# Antibody Fv variants against a DUF2442 domain-containing protein

The target is a DUF2442 domain-containing protein from Sphingomonadaceae.

Target sequence: MIKLSHCKPVGDLRLSLSFSDGTTGIWDAADLLGSKDTPLTIPLRDPEAFARAFIDNGALAWPNGLELAPWTLHAEMKSAGLLKGQAA

Starting Fv, with heavy chain (HC) and light chain (LC) each numbered sequentially: VH: EVQLVESGGGLVKPGGSLRLSCAASGFDVEYVYMHWVRQTPEKRLEWVATISGRGGDTYFPDSVKGRFTISRDNAKNSLYLQMNSLRAEDTAVYYCARDRFPLFKNPFLVPEVWGQGTTVTVSS VL: DIVMTQTPLSLSVTPGQPASISCKSSQRLPPRLGIDLLNWYLQKPGQSPQLLIYYASYRDSGVPDRFSGSGSGTDFTLKISRVEAEDVGVYYCMQSANLPLTFGGGTKVEIK

The predicted pose of the binder on its target:
């Protein structure tokens, strides 16, 4: 099952993500955060709050309680051609 | 555009079985929460089944648990509801629906995009 | 199971006038992460249900701002500030705080 192994803020609303299959890429959260009004996504439109992302049991998470599915992130980034590296 | 088209409804006797299909387009069913909701002849809406993204955890109300199964075929981008031991009270229009938050790991379950429905009639 | 009770069962409204629909749960719907887990749907004649309001107060994409939702705990309200002919149909609330997911019995809205 695909999990995240590493995340790092790279400015604005973007993260460098590393997955358990050895692939990596830059994920831009602007579409998610701009298109989904909820109590969980709205505060993350502030880049300082967004940059507090961390990995919780392989999922992308923020202190406010939002968690994103690593397998869905991986699939969307793969279909958009954003992943580098070889699935090991 | 996101679309869902249900099929497989029909007339069936009590105790019989029926399999409903839901063909999806505009997104991949593999990664998102999907739901079945039915509408009785009295126009009441009843939740019937949910399948989680990827791992395929399934959830049912007690009224159908043990009789209904929900599944998906990722290659055909389709959702299924297998209905066994059908009863008269299972008579309804059956809708499939996609959850509003496909990226959320544990969404709080909001059926957003609904198909047009397929009619199941359970009658002697 | 959480029973969702809607009142009134039907409304007949003069065009341009406001409408208000109540949805009450048989037990408190505790918020999760600040989110009230109550949704509203409209089923127009001959159509499938369409999402209007999610998380008690957030409008789904494309829903006119004359629709608003509010409430918490056991008491939730959908308001239509100025009813239009296209708003005719049956309105349902739905809770997702606990399984099984349960809907209200519906409120039919008609134009006088």
């Amino acid at each position: 099952m695909i999990k995240l192994s590493h995340c790092k803020p790279v400015g604005d609303l973007r993260l460098s993500l590393s997955f358990s299959d050895g692939t990596t890429g830059i994920w831009d959260a602007a579409d998610l955060l701009g298109s989904k009004d909820t109590p969980l996504t709205i505060p993350l439109r502030d880049p300082e709050a967004f940059a507090r992302a961390f990995i919780d049991n392989g999922a992308l998470a923020w202190p406010n309680g939002l968690e994103l599915a690593p397998w869905t992130l991986h699939a969307e980034m793969k279909s958009a051609g954003l992943l580098k590296g070889q699935a090991a | 555009e996101v679309q869902l088209v249900e099929s497989g409804g029909g007339l069936v006797k009590p105790g019989g079985s029926l399999r409903l299909s839901c063909a999806a387009s505009g997104f991949d069913v593999e990664y998102v929460y999907m739901h079945w909701v039915r509408q009785t002849p009295e126009k009441r809406l009843e939740w019937v089944a949910t399948i989680s993204g990827r791992g395929g955890d399934t959830y049912f109300p007690d009224s159908v648990k043990g009789r209904f199964t929900i599944s998906r075929d990722n290659a055909k981008n389709s959702l299924y509801l297998q209905m066994n031991s059908l009863r008269a009270e299972d008579t309804a229009v059956y809708y499939c629906a996609r959850d509003r938050f496909p990226l959320f790991k544990n969404p709080f379950l909001v059926p957003e995009v609904w198909g047009q429905g397929t009619t199941v009639t359970v009658s002697s | 199971d959480i029973v969702m009770t809607q009142t009134p069962l039907s409304l007949s409204v003069t065009p341009g006038q406001p409408a208000s629909i109540s949805c009450k749960s048989s037990q408190r719907l505790p918020p999760r992460l600040g989110i009230d887990l109550l949704n509203w749907y409209l089923q127009k004649p001959g159509q499938s249900p369409q999402l209007l309001i999610y998380y008690a107060s957030y409008r789904d994409s494309g829903v006119p701002d004359r629709f608003s939702g509010s409430g918490s705990g056991t008491d939730f309200t959908l308001k239509i500030s100025r009813v239009e002919a296209e708003d005719v149909g049956v309105y349902y609330c739905m809770q997702s705080a606990n399984l099984p997911l349960t809907f209200g019995g519906g409120t039919k809205v008609e134009i006088k």

Every structure and binding outcome here is a computed prediction, not a measurement.

1. The LC Y58D variant is predicted to be impaired in binding relative to the starting design, which remains the running best. LC Tyr58, in CDR-L2, lies against the target loop residues Asp37, Thr38 and Pro39, and with aspartate there the model finds no reliable pose. The mutation removes a broad ring and puts a carboxylate near target Asp37, so lost packing and charge repulsion may both contribute.

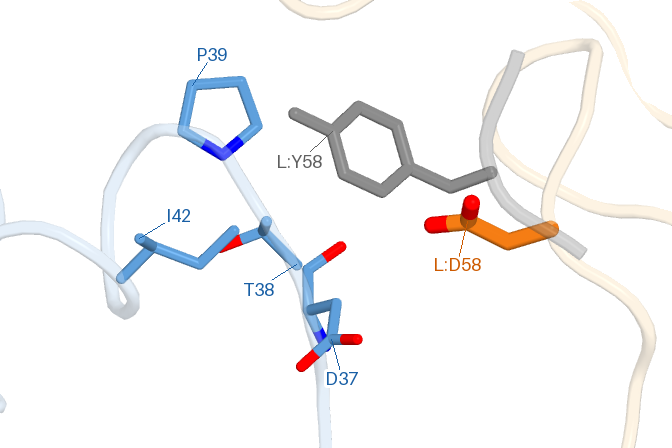
LC Y58D beside target Asp37, Thr38 and Pro39, with the old side chain in gray, the new one in orange and target residues in blue. The close-ups each come from a single predicted structure, whose polar contacts are dashed; some don't hold up in repeat predictions, and the text doesn't count them.

2. LC L33I makes the Fv bind worse in the prediction. LC Leu33, in CDR-L1, rests on target Leu40 and Gly65, whereas the isoleucine variant cannot be placed with confidence. The two side chains are isomers of similar hydrophobicity, which points to shape: isoleucine branches next to the backbone and may not fit as leucine does.

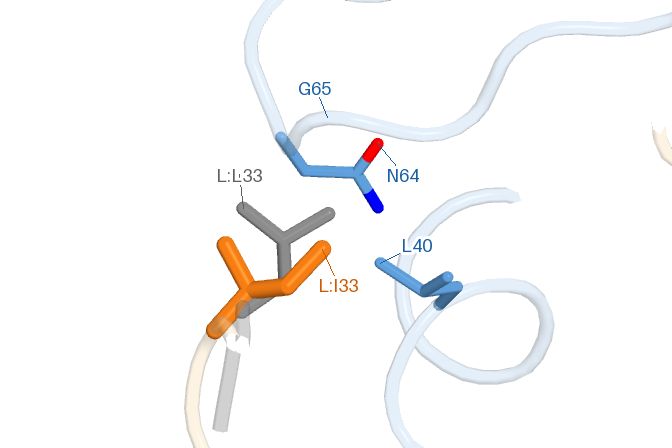
LC L33I with target Leu40, Asn64 and Gly65.

3. Set against HC V32Y, the running best is expected to be the better binder. HC Val32, in CDR-H1, has no consistent contact with the target, and the variant's pose is uncertain, so contacts do not explain the loss. A much larger ring might disturb the antibody's own loop packing.

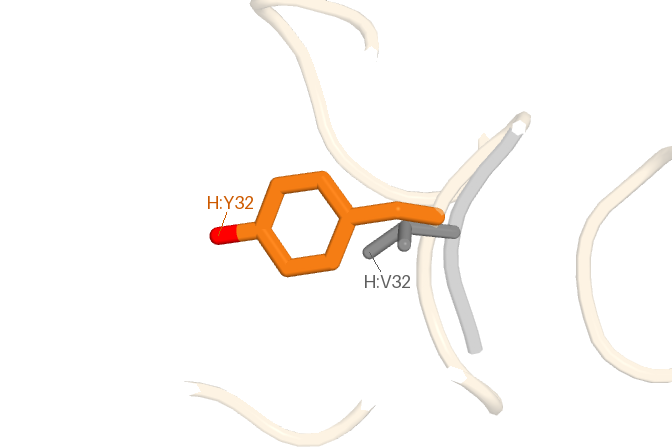
HC V32Y laid onto the earlier design's pose, with no target residue near enough to draw.

4. HC L103G, placed in the running best, shifts predicted binding unfavorably. HC Leu103, in CDR-H3, nestles among the target's helical residues Leu32, Thr72, Leu73 and Glu76, and makes a main-chain hydrogen bond with the backbone of target Ala69. The glycine variant has no dependable binding mode. Removing the side chain probably costs hydrophobic packing and may also loosen the backbone that makes the hydrogen bond.

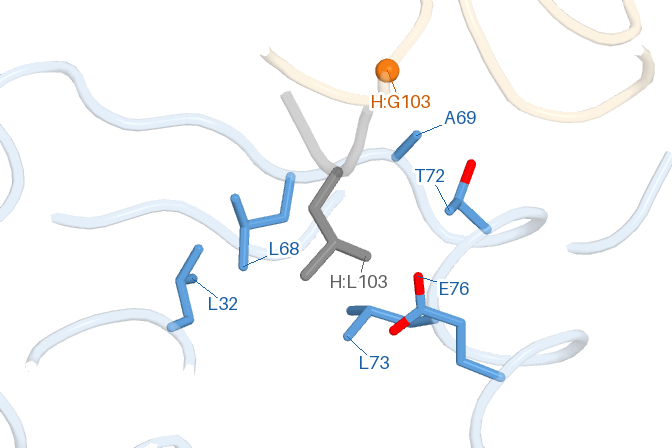
HC L103G laid onto the earlier design's pose, among target Leu32, Ala69, Thr72, Leu73 and Glu76.

5. The HC F104D mutant is predicted to bind far less tightly than the running best. HC Phe104, next along CDR-H3, presses against target Thr41 and the strand residues Leu66 and Leu68. No convincing complex emerges with aspartate. A short, charged group is costly to bury against leucines and cannot replace the ring's surface, which would account for so large a loss.

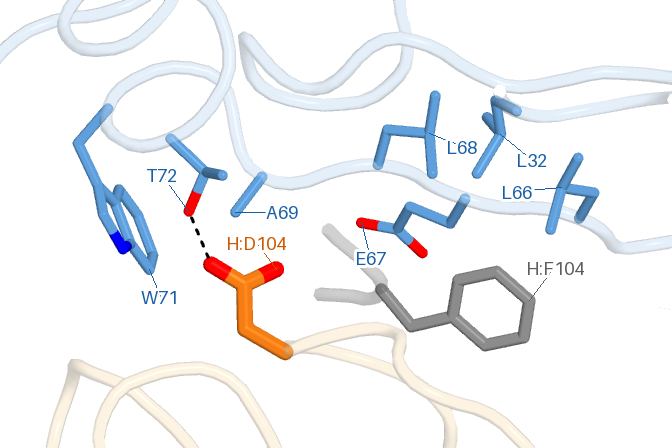
HC F104D with target residues including Leu32, Leu66, Glu67 and Leu68.

6. In modelled binding, the HC F104L variant is impaired. Leucine keeps the position hydrophobic, yet the ring's fit against target Thr41, Leu66 and Leu68 gives way to an uncertain pose. Hydrophobicity alone seems insufficient, and the site may need the reach or flat face of phenylalanine.

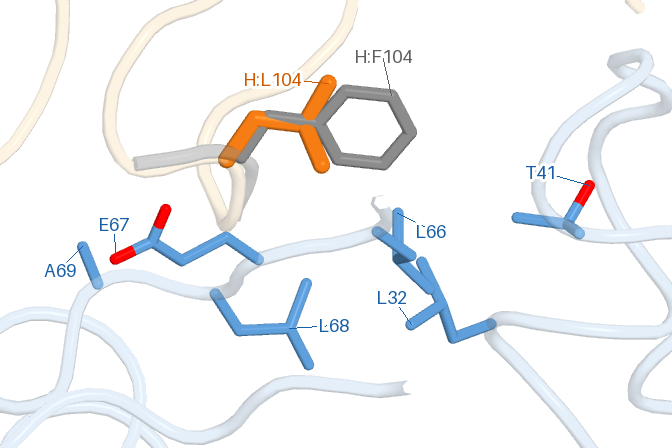
HC F104L with target residues including Thr41, Leu66 and Leu68.

7. With HC Y31F, the Fv is predicted to bind about as well as before. In CDR-H1, either ring lies on the target's helical Trp71, Thr72 and Ala75, and the residue's backbone hydrogen bond to target Thr72 persists. The hydroxyl therefore appears dispensable. With no gain from this trial, the running best keeps tyrosine.

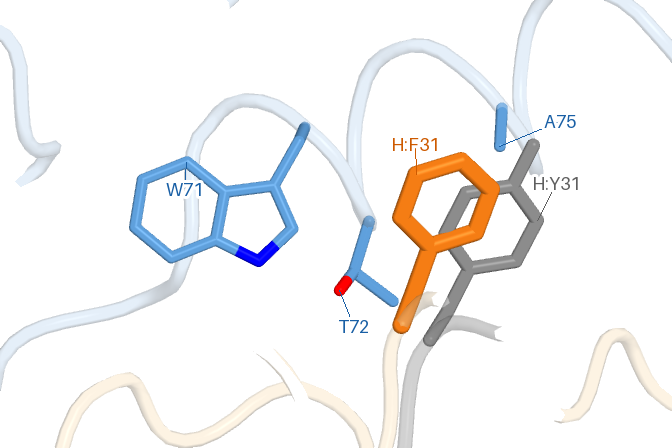
HC Y31F beside target Trp71, Thr72 and Ala75.

8. If LC Y58K is made, the running best remains the better predicted binder. Tyrosine covers target Asp37, Thr38 and Pro39, while the lysine variant has no well-defined pose. A positive charge might seem a natural partner for target Asp37, but both charges have now fared worse here, suggesting that the ring's packing is what matters.

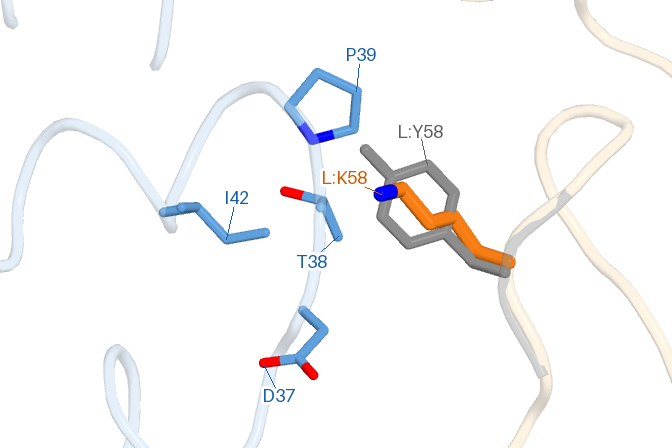
LC Y58K beside target Asp37, Thr38, Pro39 and Ile42.

9. Introducing HC F104V shifts computed binding unfavorably. The model cannot place this variant reliably. Valine is short and branched near the backbone, so it probably cannot span target Thr41, Leu66 and Leu68 as phenylalanine does, in keeping with the leucine result.

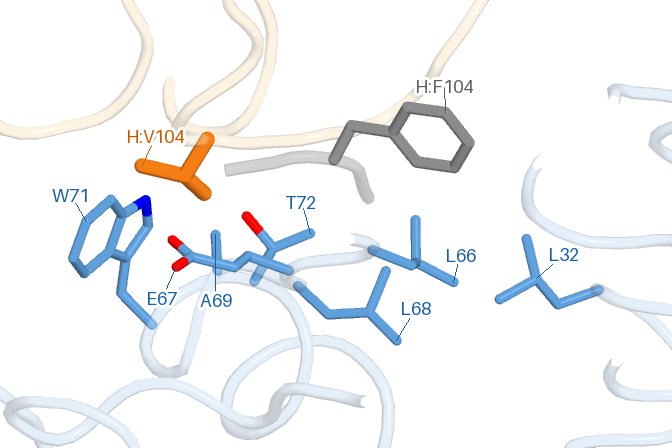
HC F104V laid onto the earlier design's pose, near target Leu32, Leu66, Glu67 and Leu68.

10. The HC F104Y mutant is expected to bind less tightly than the running best. It retains the ring that meets target Thr41, Leu66 and Leu68, but its pose is unresolved. The added hydroxyl may crowd the site or be buried without a partner. Taken with the other substitutions, this suggests a site selective for both shape and nonpolar character.

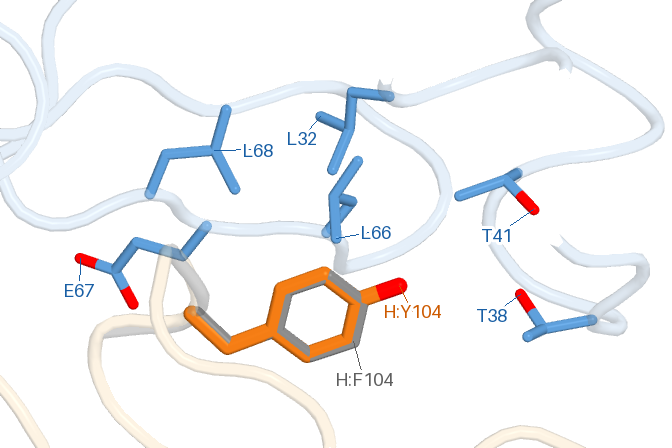
HC F104Y with target residues including Thr38, Thr41, Leu66 and Leu68.

11. Predicted binding is impaired in the HC G53L variant. HC Gly53, in CDR-H2, makes no sustained target contact, and leucine yields no trustworthy pose, so the contacts offer no explanation. Glycine may permit a turn or close packing that leucine cannot. The starting design is still the running best.

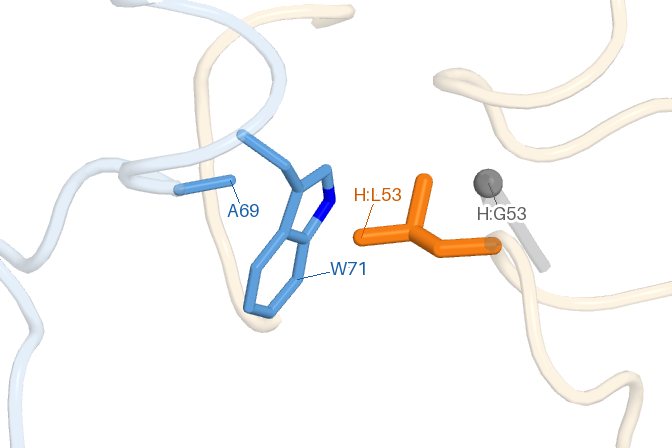
HC G53L with target Ala69 and Trp71.

12. HC G55D makes the Fv bind better in the prediction, and the variant becomes the running best. HC Gly55, also in CDR-H2, has no stable contact with the target, while aspartate just grazes target Met1. So light a touch hardly explains the gain. Attraction to the target's amino terminus or a steadier loop is possible, but neither is established.

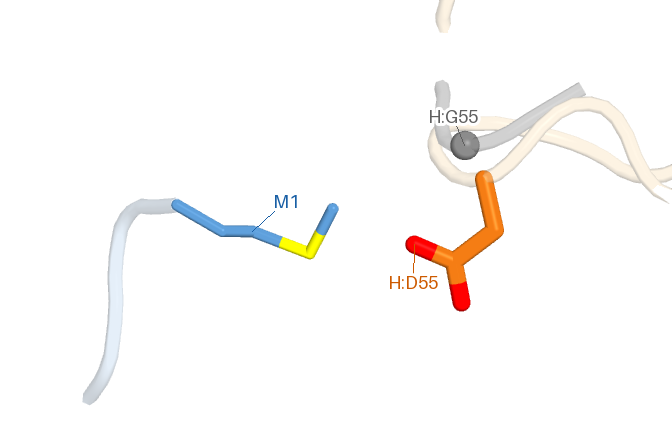
HC G55D beside target Met1.

13. Compared with HC K105V, the running best, now carrying HC Asp55, is the better predicted binder. HC Lys105, in CDR-H3, lies along target Ala59, Glu67, Leu68, Ala69 and Trp71, with a backbone-to-backbone hydrogen bond to target Glu67. Valine keeps that bond and the central contacts but no longer reaches target Ala59 or Trp71, and neighboring HC Phe104 loses touch with target Thr41. Lysine's long chain seems to serve as a packing surface.

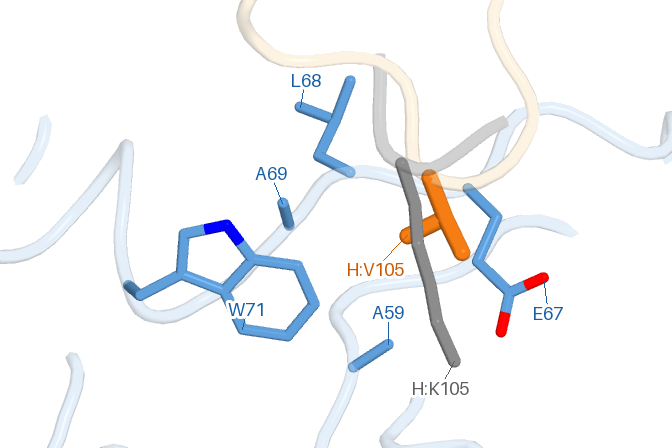
HC K105V with target Ala59, Glu67, Leu68, Ala69 and Trp71.

14. Placing HC K105F in the running best shifts modelled binding unfavorably. Phenylalanine preserves the backbone hydrogen bond and the packing on target Glu67, Leu68, Ala69 and Trp71, while trading target Ala59 for Pro70. Bulk alone appears not to be enough. Both replacements give up target Ala59 and a positive charge near target Glu67, and either loss could matter.

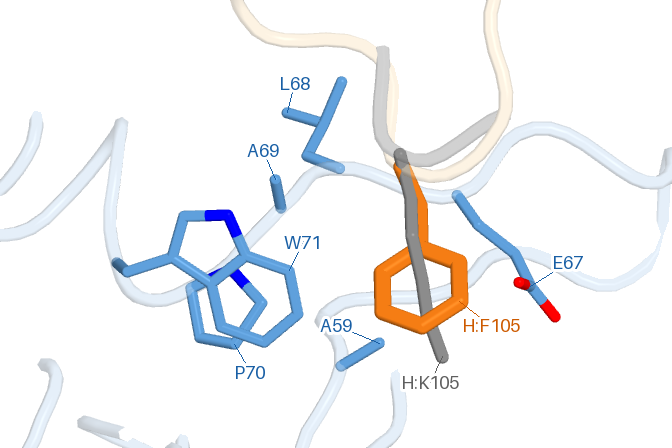
HC K105F with target residues including Ala59, Glu67, Pro70 and Trp71.

15. The HC N106Q mutant is predicted to bind far more tightly than the running best, and takes its place. HC Asn106, in CDR-H3, only brushes target Glu67. Glutamine packs against that residue and hydrogen-bonds to the backbone of target Gly65 and Glu67, while HC Phe108 gains contact with target Leu40. The extra methylene probably brings the amide within reach of the strand's main chain, which may in turn settle the rest of the loop.

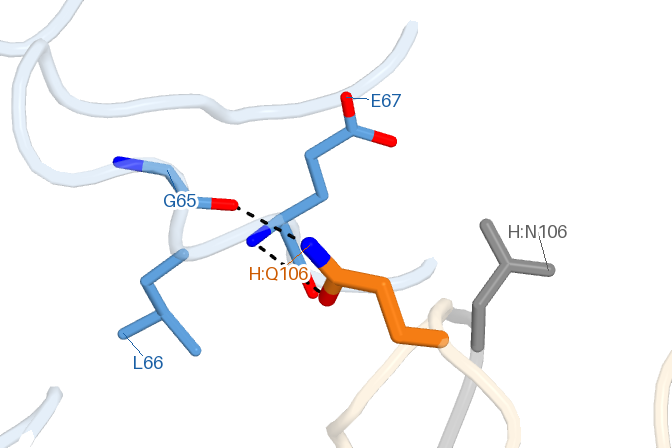
HC N106Q alongside target Gly65, Leu66 and Glu67.

16. The LC L33V variant is severely impaired in predicted binding against the running best, which now holds HC G55D/N106Q. LC Leu33 still sits on target Leu40 and Gly65, and with valine the model settles on no clear pose. Valine shares isoleucine's branching and is shorter, supporting the idea that this spot needs leucine's reach and forked tip.

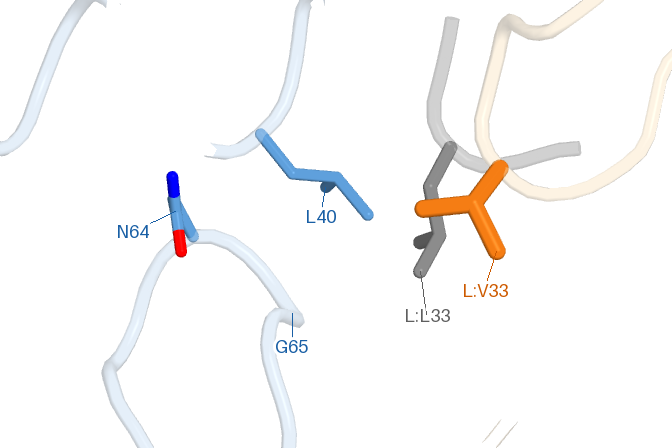
LC L33V with target Leu40, Asn64 and Gly65.

17. HC R100A makes the Fv a better predicted binder and is carried forward. HC Arg100, in CDR-H3, holds a positive charge close to target Lys36. Alanine makes only glancing contact with that lysine, which now forms salt bridges with HC Glu112 and LC Asp60 and packs against LC Tyr54. Trimming the arginine probably relieves repulsion and lets the lysine reach acidic partners already present in the antibody.

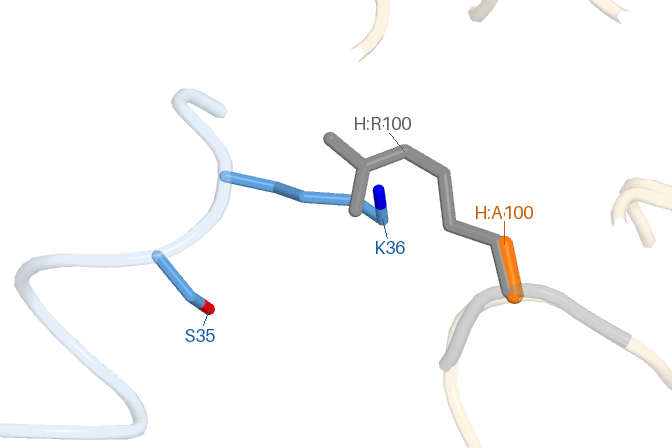
HC R100A beside target Ser35 and Lys36.

The best design overall carries HC G55D/R100A/N106Q with an unchanged LC. It is predicted to bind far better than the starting design, and its interface is modelled with confidence.

Final sequence: VH: EVQLVESGGGLVKPGGSLRLSCAASGFDVEYVYMHWVRQTPEKRLEWVATISGRDGDTYFPDSVKGRFTISRDNAKNSLYLQMNSLRAEDTAVYYCARDAFPLFKQPFLVPEVWGQGTTVTVSS VL: DIVMTQTPLSLSVTPGQPASISCKSSQRLPPRLGIDLLNWYLQKPGQSPQLLIYYASYRDSGVPDRFSGSGSGTDFTLKISRVEAEDVGVYYCMQSANLPLTFGGGTKVEIK

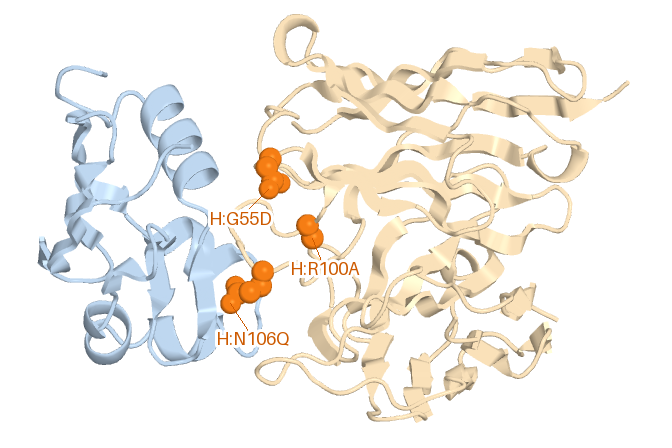
The whole final complex, with the target in pale blue, the binder in pale orange and the side chains that differ from the start as orange spheres.

The predictions favor a CDR-H3 that combines fitted hydrophobic side chains with hydrogen bonds to the target's backbone. That means leucine at HC 103 against the target's helical residues, and phenylalanine at HC 104 on target Thr41, Leu66 and Leu68, where smaller, charged and hydroxylated replacements all fare worse. At HC 105, the long, positive lysine is preferred to valine or phenylalanine. At HC 106, glutamine supplies an amide that reaches the main chain of target Gly65 and Glu67 and gives the largest predicted gain, with HC Phe108 resting on target Leu40.

Along the target loop from Lys36 to Leu40, the predictions favor complementary charge and close packing. A small, neutral residue at HC 100 leaves target Lys36 to HC Glu112 and LC Asp60. LC Tyr58 is preferred to either charged residue tried, and LC Leu33 to isoleucine or valine. HC Phe101 and LC Ile35, Tyr54 and Tyr55 also line this loop, though no trial tests them.

Elsewhere, tyrosine or phenylalanine serves at HC 31 against the target helix, and aspartate is favored over glycine at HC 55, where it joins the untested HC Arg54 on target Met1. The predictions argue against a positive charge beside target Lys36, against shortening or reshaping the fitted hydrophobic side chains, and against adding bulk at HC Val32 or Gly53, even though neither makes steady contact with the target.